Nanobody edits against a RelE/ParE family toxin

The target is a type II toxin-antitoxin system RelE/ParE family toxin from Planctomycetota.

Target sequence: MAQLRWSLQAAQDLEDICEFLARNSPQFACVFAQRAMTIIESIPDQPRLGSIVPEYNRPELRERLLYNYRIIYRLHGETVQIVTITHGARLLASDLLSEDG

Starting nanobody, numbered sequentially along the chain: QVQLQESGGGLVQAGGSLRLSCAASGNISGILFMGWYRQAPGKEREFVAGIVGSGTSYADSVKGRFTISRDNAKNTVYLQMNSLKPEDTAVYYCAAKLIVESGRYWGQGTQVTVSS

This is the structural model for those sequences.
Amino acid sequence: MAQLRWSLQAAQDLEDICEFLARNSPQFACVFAQRAMTIIESIPDQPRLGSIVPEYNRPELRERLLYNYRIIYRLHGETVQIVTITHGARLLASDLLSEDG
Amino acid sequence: QVQLQESGGGLVQAGGSLRLSCAASGNISGILFMGWYRQAPGKEREFVAGIVGSGTSYADSVKGRFTISRDNAKNTVYLQMNSLKPEDTAVYYCAAKLIVESGRYWGQGTQVTVSS
């Protein structure tokens, strides 16, 4: 089973999304957080289940979908790193693939 | 309300080790994040290490030297700090973030001083 790591960006992204959602619906923010964590905690068991991120087309860069958000993660040896959680229409910055935390 | 109680700071020689603890109490079921920040004199508070669920995150400056862990039965997170350097001297703050509340809960801080 692979180790689960969070980039600083991904941790901040999850917090920001939850705060945004909670302003309109605290109930939905909790539902979102719970479902996001269920997906993320499952990734180490089946790391290649997520689709290859089409913007980069690299087999180690994968995504899972939750509502209108993309949970983007990178496979590196025995580590799954959550890279970012971003809205589906957003372009990925080129520096997201650099090694952070 | 979440209360954070820190312990384990102190004075240590360079190359030494120290273990910080942070016990959380109160309404802790909605905690999304727990972790550690530090602030050296004249510098901005900076992230050190954190836990989200079973996953961890580390600042580059401490990766390989510090290890964060959690004891869920005690609602306590630990920061094992090895190979300490004078540059690690700072006040270390425990932090927690809830899913639905803006902002972070902070401990009072514990001083870590690494002498050369």
């Amino acid at each position: 089973m692979a180790q689960l790591r969070w980039s600083l960006q991904a941790a901040q992204d999850l917090e920001d999304i939850c705060e945004f959602l909670a302003r309109n619906s605290p109930q939905f923010a909790c539902v979102f957080a719970q479902r996001a964590m269920t997906i993320i905690e499952s990734i180490p068991d089946q790391p290649r289940l997520g689709s290859i991120v089409p913007e980069y087309n690299r087999p180690e860069l994968r995504e899972r979908l939750l509502y209108n958000y993309r949970i983007i993660y990178r496979l590196h040896g025995e580590t799954v790193q959550i890279v970012t959680i971003t809205h589906g229409a957003r372009l990925l910055a080129s520096d997201l693939l650099s090694e952070d935390g | 309300q979440v209360q954070l109680q820190e312990s384990g700071g102190g004075l240590v020689q360079a190359g030494g080790s120290l273990r910080l603890s942070c016990a959380a109490s109160g309404n802790i079921s909605g905690i999304l994040f727990m972790g550690w920040y530090r602030q050296a004199p004249g510098k901005e508070r900076e992230f050190v290490a954190g836990i989200v669920g079973s996953g961890t995150s580390y600042a580059d400056s401490v990766k390989g030297r510090f290890t964060i862990s959690r004891d869920n039965a005690k609602n306590t997170v630990y920061l094992q700090m090895n190979s300490l350097k004078p540059e690690d001297t700072a006040v270390y703050y425990c932090a927690a973030k809830l899913i639905v509340e803006s902002g972070r809960y902070w401990g009072q801080g514990t001083q870590v001083t690494v002498s050369s």

All structures and binding outcomes here are computational predictions, and none comes from an assay.

1. Provided Gly53→Leu is present, the binder's hold on the target is predicted to loosen sharply. In CDR2, Gly53 only grazes the target's Met37 and Glu41. Leucine reaches Leu14 and Met37, but its binder neighbours pay for it: Val52 loses Met37, and Ser54 trades its backbone hydrogen bond to Glu41 for a packing contact. The added bulk seems to disturb the loop. The starting sequence remains the working design.

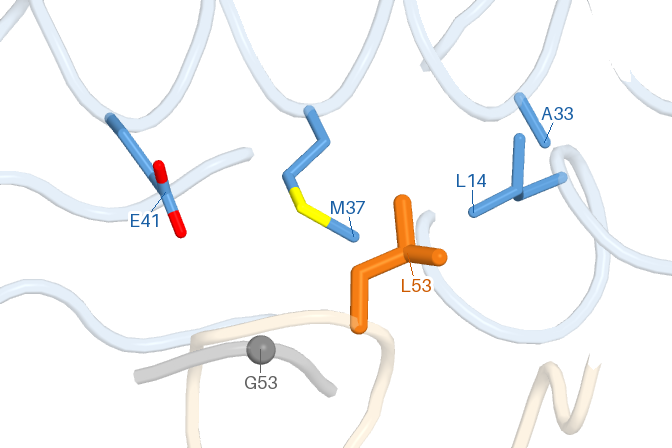
Gly53→Leu, with the old side chain in gray, the new one in orange, and target residues Leu14, Ala33, Met37 and Glu41 in blue. The close-ups each come from a single predicted structure, whose polar contacts are dashed; the description keeps to bonds found in a majority of the models.

2. The short version for Arg104→Ser: likely much worse binding. Arg104, in CDR3, forms a salt bridge with the target's Glu15. Serine has neither the charge nor the reach to replace it, which plausibly explains the loss, although the mutant cannot be placed reliably on the target. Arginine stays.

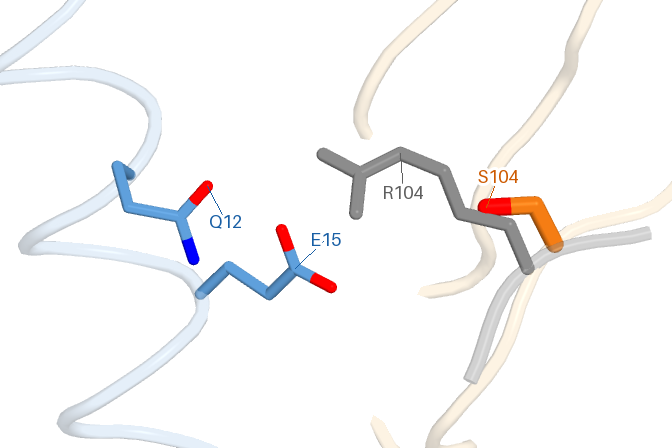
Arg104→Ser beside target residues Gln12 and Glu15.

3. When Val100→Thr is introduced, the modelled complex is about as tight as before. This CDR3 valine rests against the target's Ala22 and Pro26, while threonine keeps only Pro26. The two side chains are similar in size and both branch at the beta carbon, so shape may matter more here than a purely nonpolar surface. The working design keeps valine.

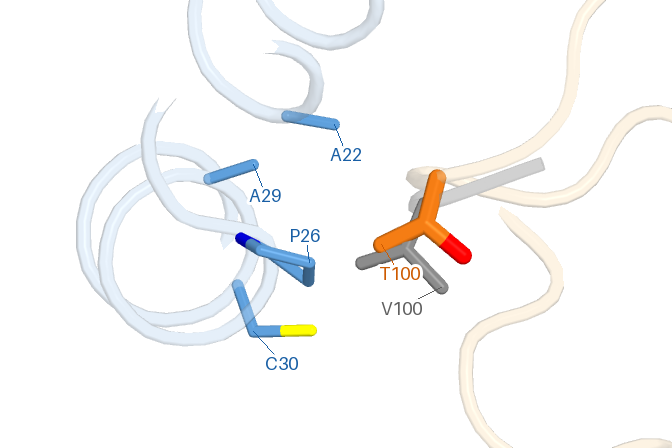
Val100→Thr with target residues Ala22, Pro26, Ala29 and Cys30.

4. The predicted outcome for Ile99→Phe, compared with the working design, is a large loss. Ile99 in CDR3 nestles among Cys18, Ala29, Cys30 and Ala33, a nonpolar patch on the target's helices. Phenylalanine retains only Ala33, and the binder's Val100 comes off Pro26. The rigid ring appears too large for the space, and the edit is dropped.

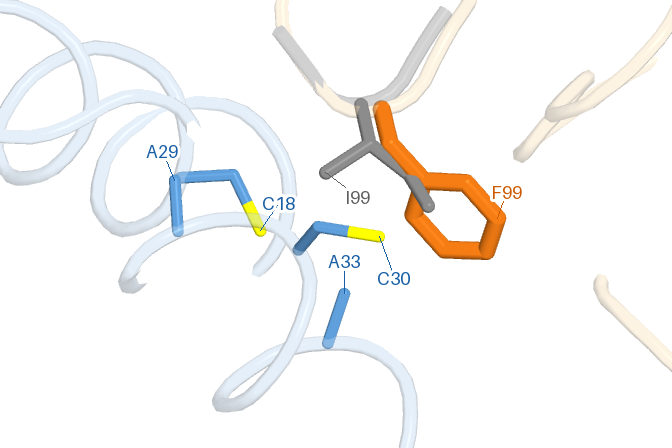
Ile99→Phe among target residues Cys18, Ala29, Cys30 and Ala33.

5. With Thr56→Ala + Ser102→Lys in place, the binder's hold is expected to tighten. Thr56 in CDR2 makes backbone-to-backbone hydrogen bonds with the target's strand residues Leu4 and Trp6, and alanine keeps the Trp6 pairing in this model. Position 102 in CDR3 merely brushes the target's Glu19 before and after. Lysine could add some attraction to that acidic residue, but the contacts do not explain the gain, and neither edit can be credited alone. This mutant becomes the working design.

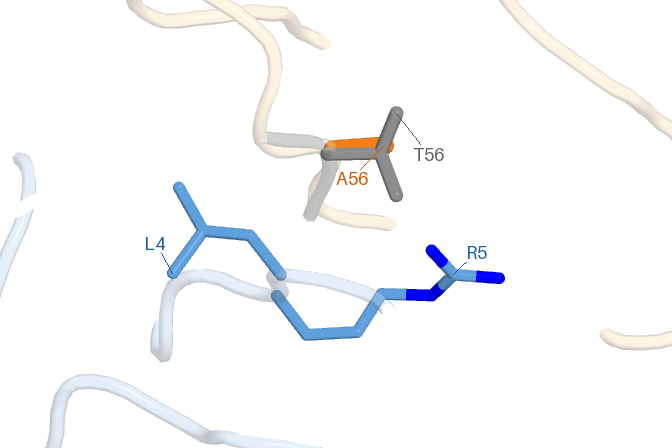
Thr56→Ala next to target residues Leu4 and Arg5.

6. In brief, Leu32→Phe + Ile99→Phe likely means far worse binding. Leu32 in CDR1 lies against the target's Leu14 and Glu15, and Ile99 occupies the patch around Cys18 and Ala33. With both enlarged to rings, no dependable binding arrangement emerges. Ile99→Phe was already damaging alone, so this mutant says little about position 32. Neither edit is kept.

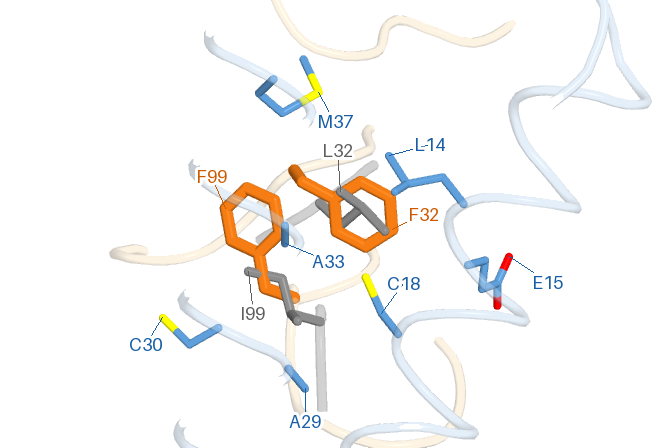
Leu32→Phe + Ile99→Phe with target residues including Leu14, Glu15, Cys18 and Ala33.

7. When Ile99→Phe is introduced alone, now alongside Ala56 and Lys102, the predicted complex is much weaker. Isoleucine's fit against the target's Cys18, Ala29, Cys30 and Ala33 gives way to a model too uncertain to read. The edits carried forward apparently do nothing to accommodate the ring, and Ile99 stays.

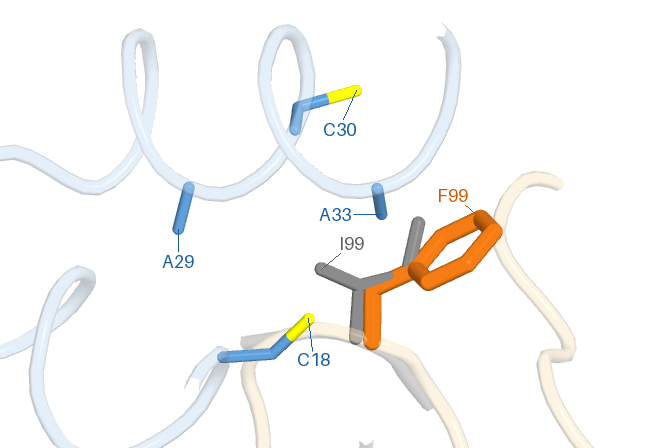
Ile99→Phe facing target residues Cys18, Ala29, Cys30 and Ala33.

8. Against the working design, the computed outcome for Lys102→Pro is a wash. Both residues make only glancing contact with the target's Glu19. Proline removes the positive charge and restricts the backbone at no evident cost, which suggests that the gain in mutant 5 does not depend on that charge. Lys102 is retained.

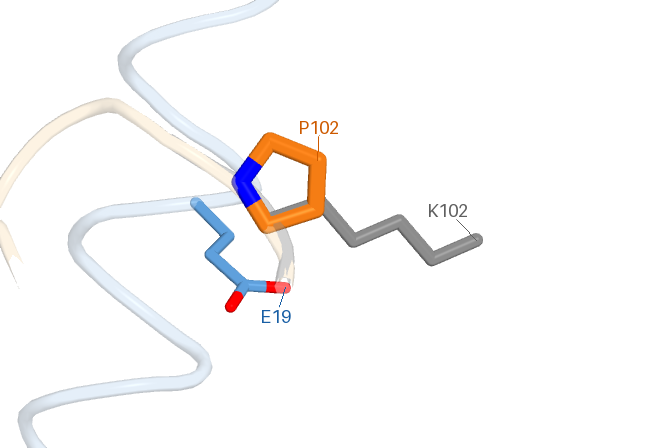
Lys102→Pro near target residue Glu19.

9. Provided Ala56→Thr + Ile99→Phe are present, the modelled hold loosens greatly. The restored threonine pairs with the backbone of the target's Leu4 and Trp6 and adds a hydrogen bond to Arg5. Phenylalanine, however, keeps only Ala33, while the binder's Lys97 stops packing against Glu19 and its Val100 leaves Pro26. The extra bonding in CDR2 seems unable to offset a disturbed CDR3, and both edits are discarded.

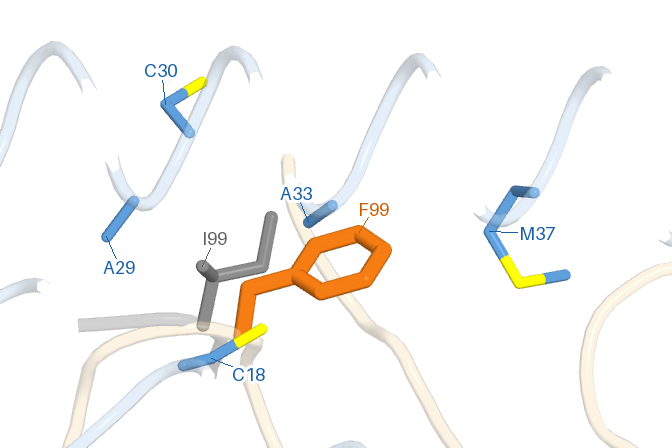
Ile99→Phe with target residues Cys18, Ala29, Cys30, Ala33 and Met37.

10. The short version for Val100→Leu: binding is likely far worse. Valine touches the target's Ala22 and Pro26, whereas leucine shifts to Pro26 and Cys30. Losing Ala22 is probably not the whole reason, since threonine loses it harmlessly. Leucine is longer and branches farther from the backbone, so a mismatch in shape is more plausible. Valine remains.

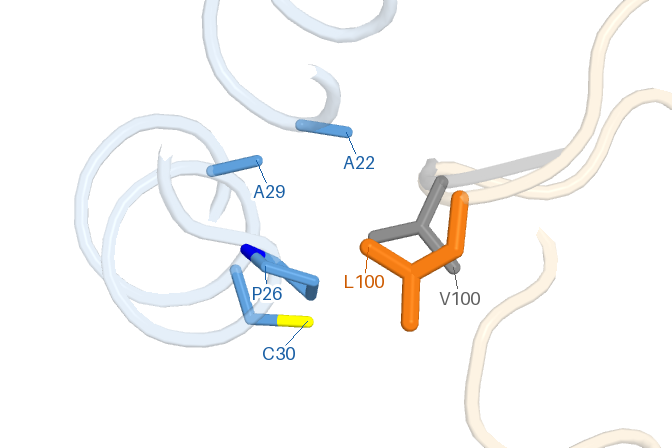
Val100→Leu beside target residues Ala22, Pro26, Ala29 and Cys30.

11. Once Lys97→Arg is introduced, the complex is predicted to be much weaker. Lys97 in CDR3 lies along the target's Glu15 and Glu19 and forms a salt bridge with the latter. Arginine preserves the charge, yet the mutant has no trustworthy placement. Its longer side chain and broad guanidinium group may not fit where lysine does, and the edit is set aside.

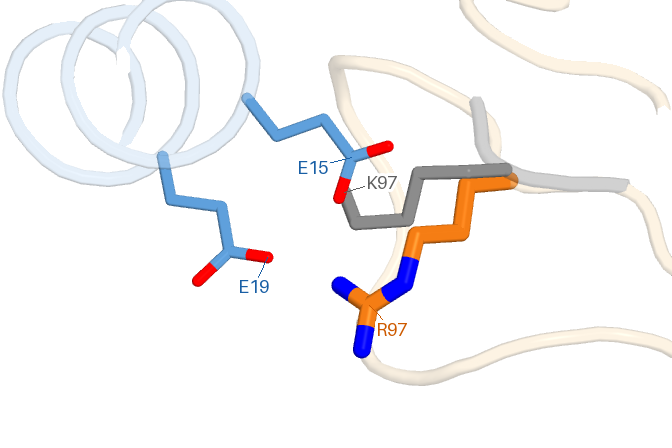
Lys97→Arg laid onto the earlier design's pose, with target residues Glu15 and Glu19.

12. The expected outcome for Val100→Ser, relative to the working design, is a heavy loss. Serine only skims the target's Ala22 and Pro26, where valine sits snugly. Threonine also carries a hydroxyl and is tolerated, so the likelier problem is that serine is too small to fill the site. Val100 is kept.

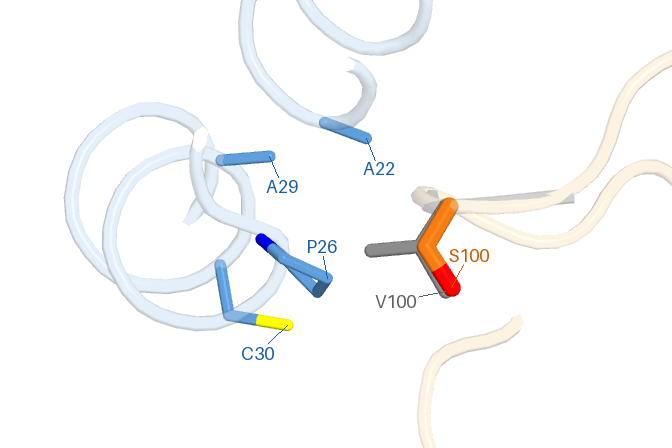
Val100→Ser near target residues Ala22, Pro26, Ala29 and Cys30.

13. With Gly55→Arg present, the binder's predicted hold slackens severely. Gly55 in CDR2 sits at the fringe of the target's Leu4, Trp6 and Glu41, and the mutant yields no reliable complex to compare. A residue with little contact can still matter: glycine may permit a close approach or a backbone turn that arginine cannot. Glycine stays.

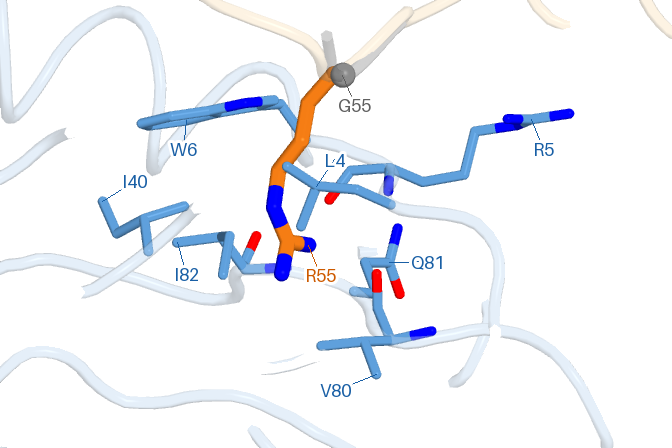
Gly55→Arg laid onto the earlier design's pose, with target residues including Leu4, Arg5, Trp6 and Ile40.

14. Put briefly, Val52→Ile likely gives better binding. Val52 in CDR2 makes a backbone hydrogen bond to the target's Trp6 and leans on Trp6 and Met37. Isoleucine preserves all of this and also reaches Ala11. Its extra carbon appears to fill a small nonpolar gap while keeping valine's beta branch. Ile52 joins Ala56 and Lys102 in the working design.

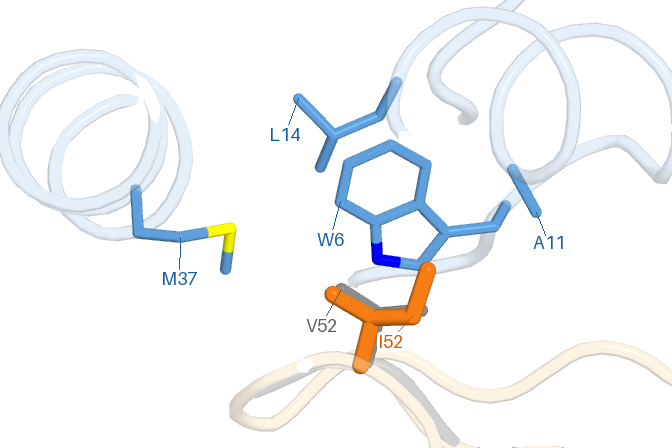
Val52→Ile among target residues Trp6, Ala11, Leu14 and Met37.

15. When Leu32→Phe is introduced by itself, the computed complex is far weaker. The ring still meets the target's Leu14 and Glu15, but CDR2 bonds differently: Ile52 loses its backbone hydrogen bond to the target's Trp6, while the binder's Ser57 gains a bond to the Trp6 backbone. The larger residue may shift how the nanobody sits, though these contacts only partly explain so large a loss. Leucine is retained.

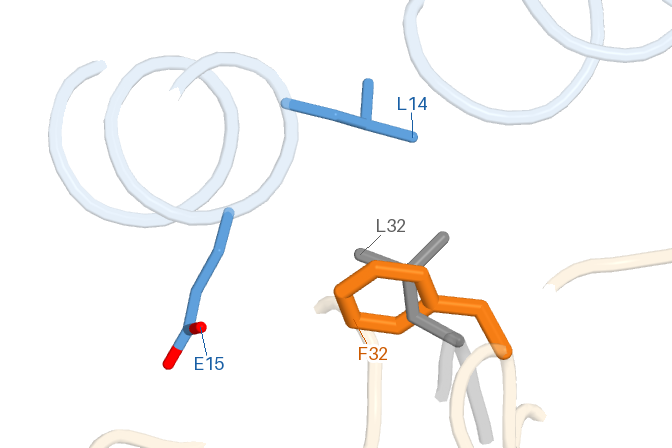
Leu32→Phe against target residues Leu14 and Glu15.

16. For Val100→Phe + Arg104→Met, the predicted outcome against the working design is a large loss. Valine's contact with the target's Ala22 and Pro26 is handed to a bulky ring, and neutral methionine cannot form arginine's salt bridge to Glu15. The resulting binding mode is uncertain. Earlier mutants make both edits suspect, but their effects cannot be separated, and neither is carried forward.

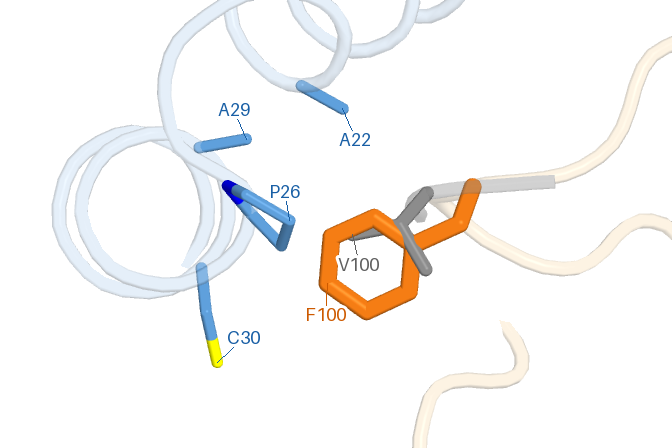
Val100→Phe with target residues Ala22, Pro26, Ala29 and Cys30.

17. Provided Tyr58→Trp + Ile99→Phe are present, the hold is expected to loosen drastically. At CDR2 position 58, either aromatic residue lies against the target's Arg5. Phe99 gives up isoleucine's packing and only grazes the target's Cys18 and Glu19. That fits the earlier losses at position 99, leaving tryptophan's own effect unknown. The working design is unchanged.

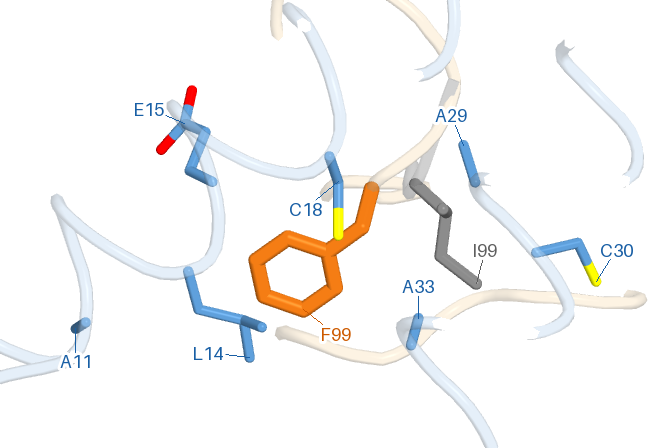
Ile99→Phe with target residues including Cys18, Ala29, Cys30 and Ala33.

18. The short version for Gly53→Val: likely much poorer binding. Glycine sits lightly beside the target's Met37 and Glu41, and with valine the binder finds no convincing position. Since leucine also fares badly, this spot probably needs glycine's small size or its backbone freedom. The edit is dropped.

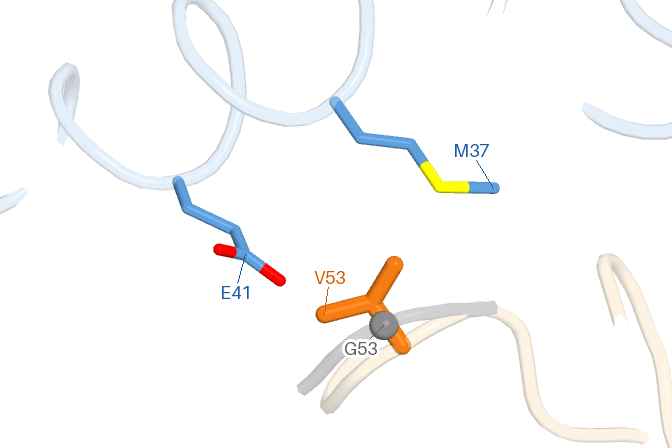
Gly53→Val beside target residues Met37 and Glu41.

The best design overall is mutant 14, carrying Val52→Ile + Thr56→Ala + Ser102→Lys. It is predicted to bind far better than the starting nanobody, and its interface is modelled with confidence.

Final sequence: QVQLQESGGGLVQAGGSLRLSCAASGNISGILFMGWYRQAPGKEREFVAGIIGSGASYADSVKGRFTISRDNAKNTVYLQMNSLKPEDTAVYYCAAKLIVEKGRYWGQGTQVTVSS

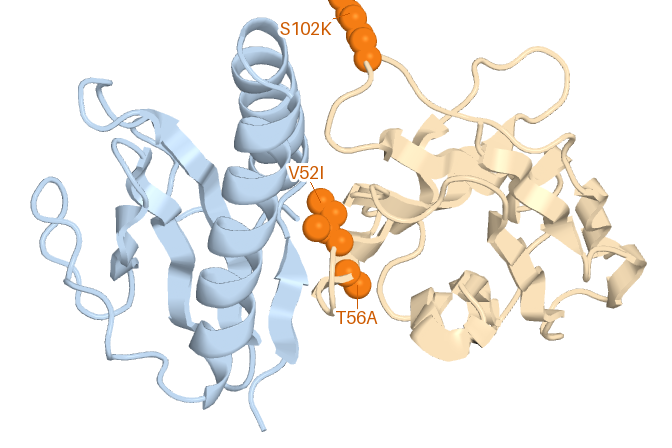
The whole final complex, with the target in pale blue, the binder in pale orange and the side chains that differ from the start as orange spheres.

The predictions favor a binder that engages the target's strand with CDR2 and its helices with CDR3. In the final model, the binder's Ala56 pairs with both Leu4 and Trp6 through its backbone, so threonine's side chain is not needed. Position 52 does better with isoleucine than valine against the target's Trp6, Ala11 and Met37. The binder's Ser54 hydrogen bonds to Glu41, its Ser57 and Tyr58 lie against Trp6 and Arg5, and its framework Phe47 covers Leu8, although none of these is edited alone.

On the helices, the predictions favor closely fitting aliphatic residues in the binder: leucine at 32, isoleucine at 99, and valine at 100, where the similarly shaped threonine also serves. They favor Lys97 and Arg104 as partners for the target's Glu19 and Glu15, while position 102 accepts lysine or proline. The changes to avoid are phenylalanine at 32 or 99, a longer or smaller residue at 100, arginine at 97, loss of the charge at 104, and bulky replacements for Gly53 or Gly55.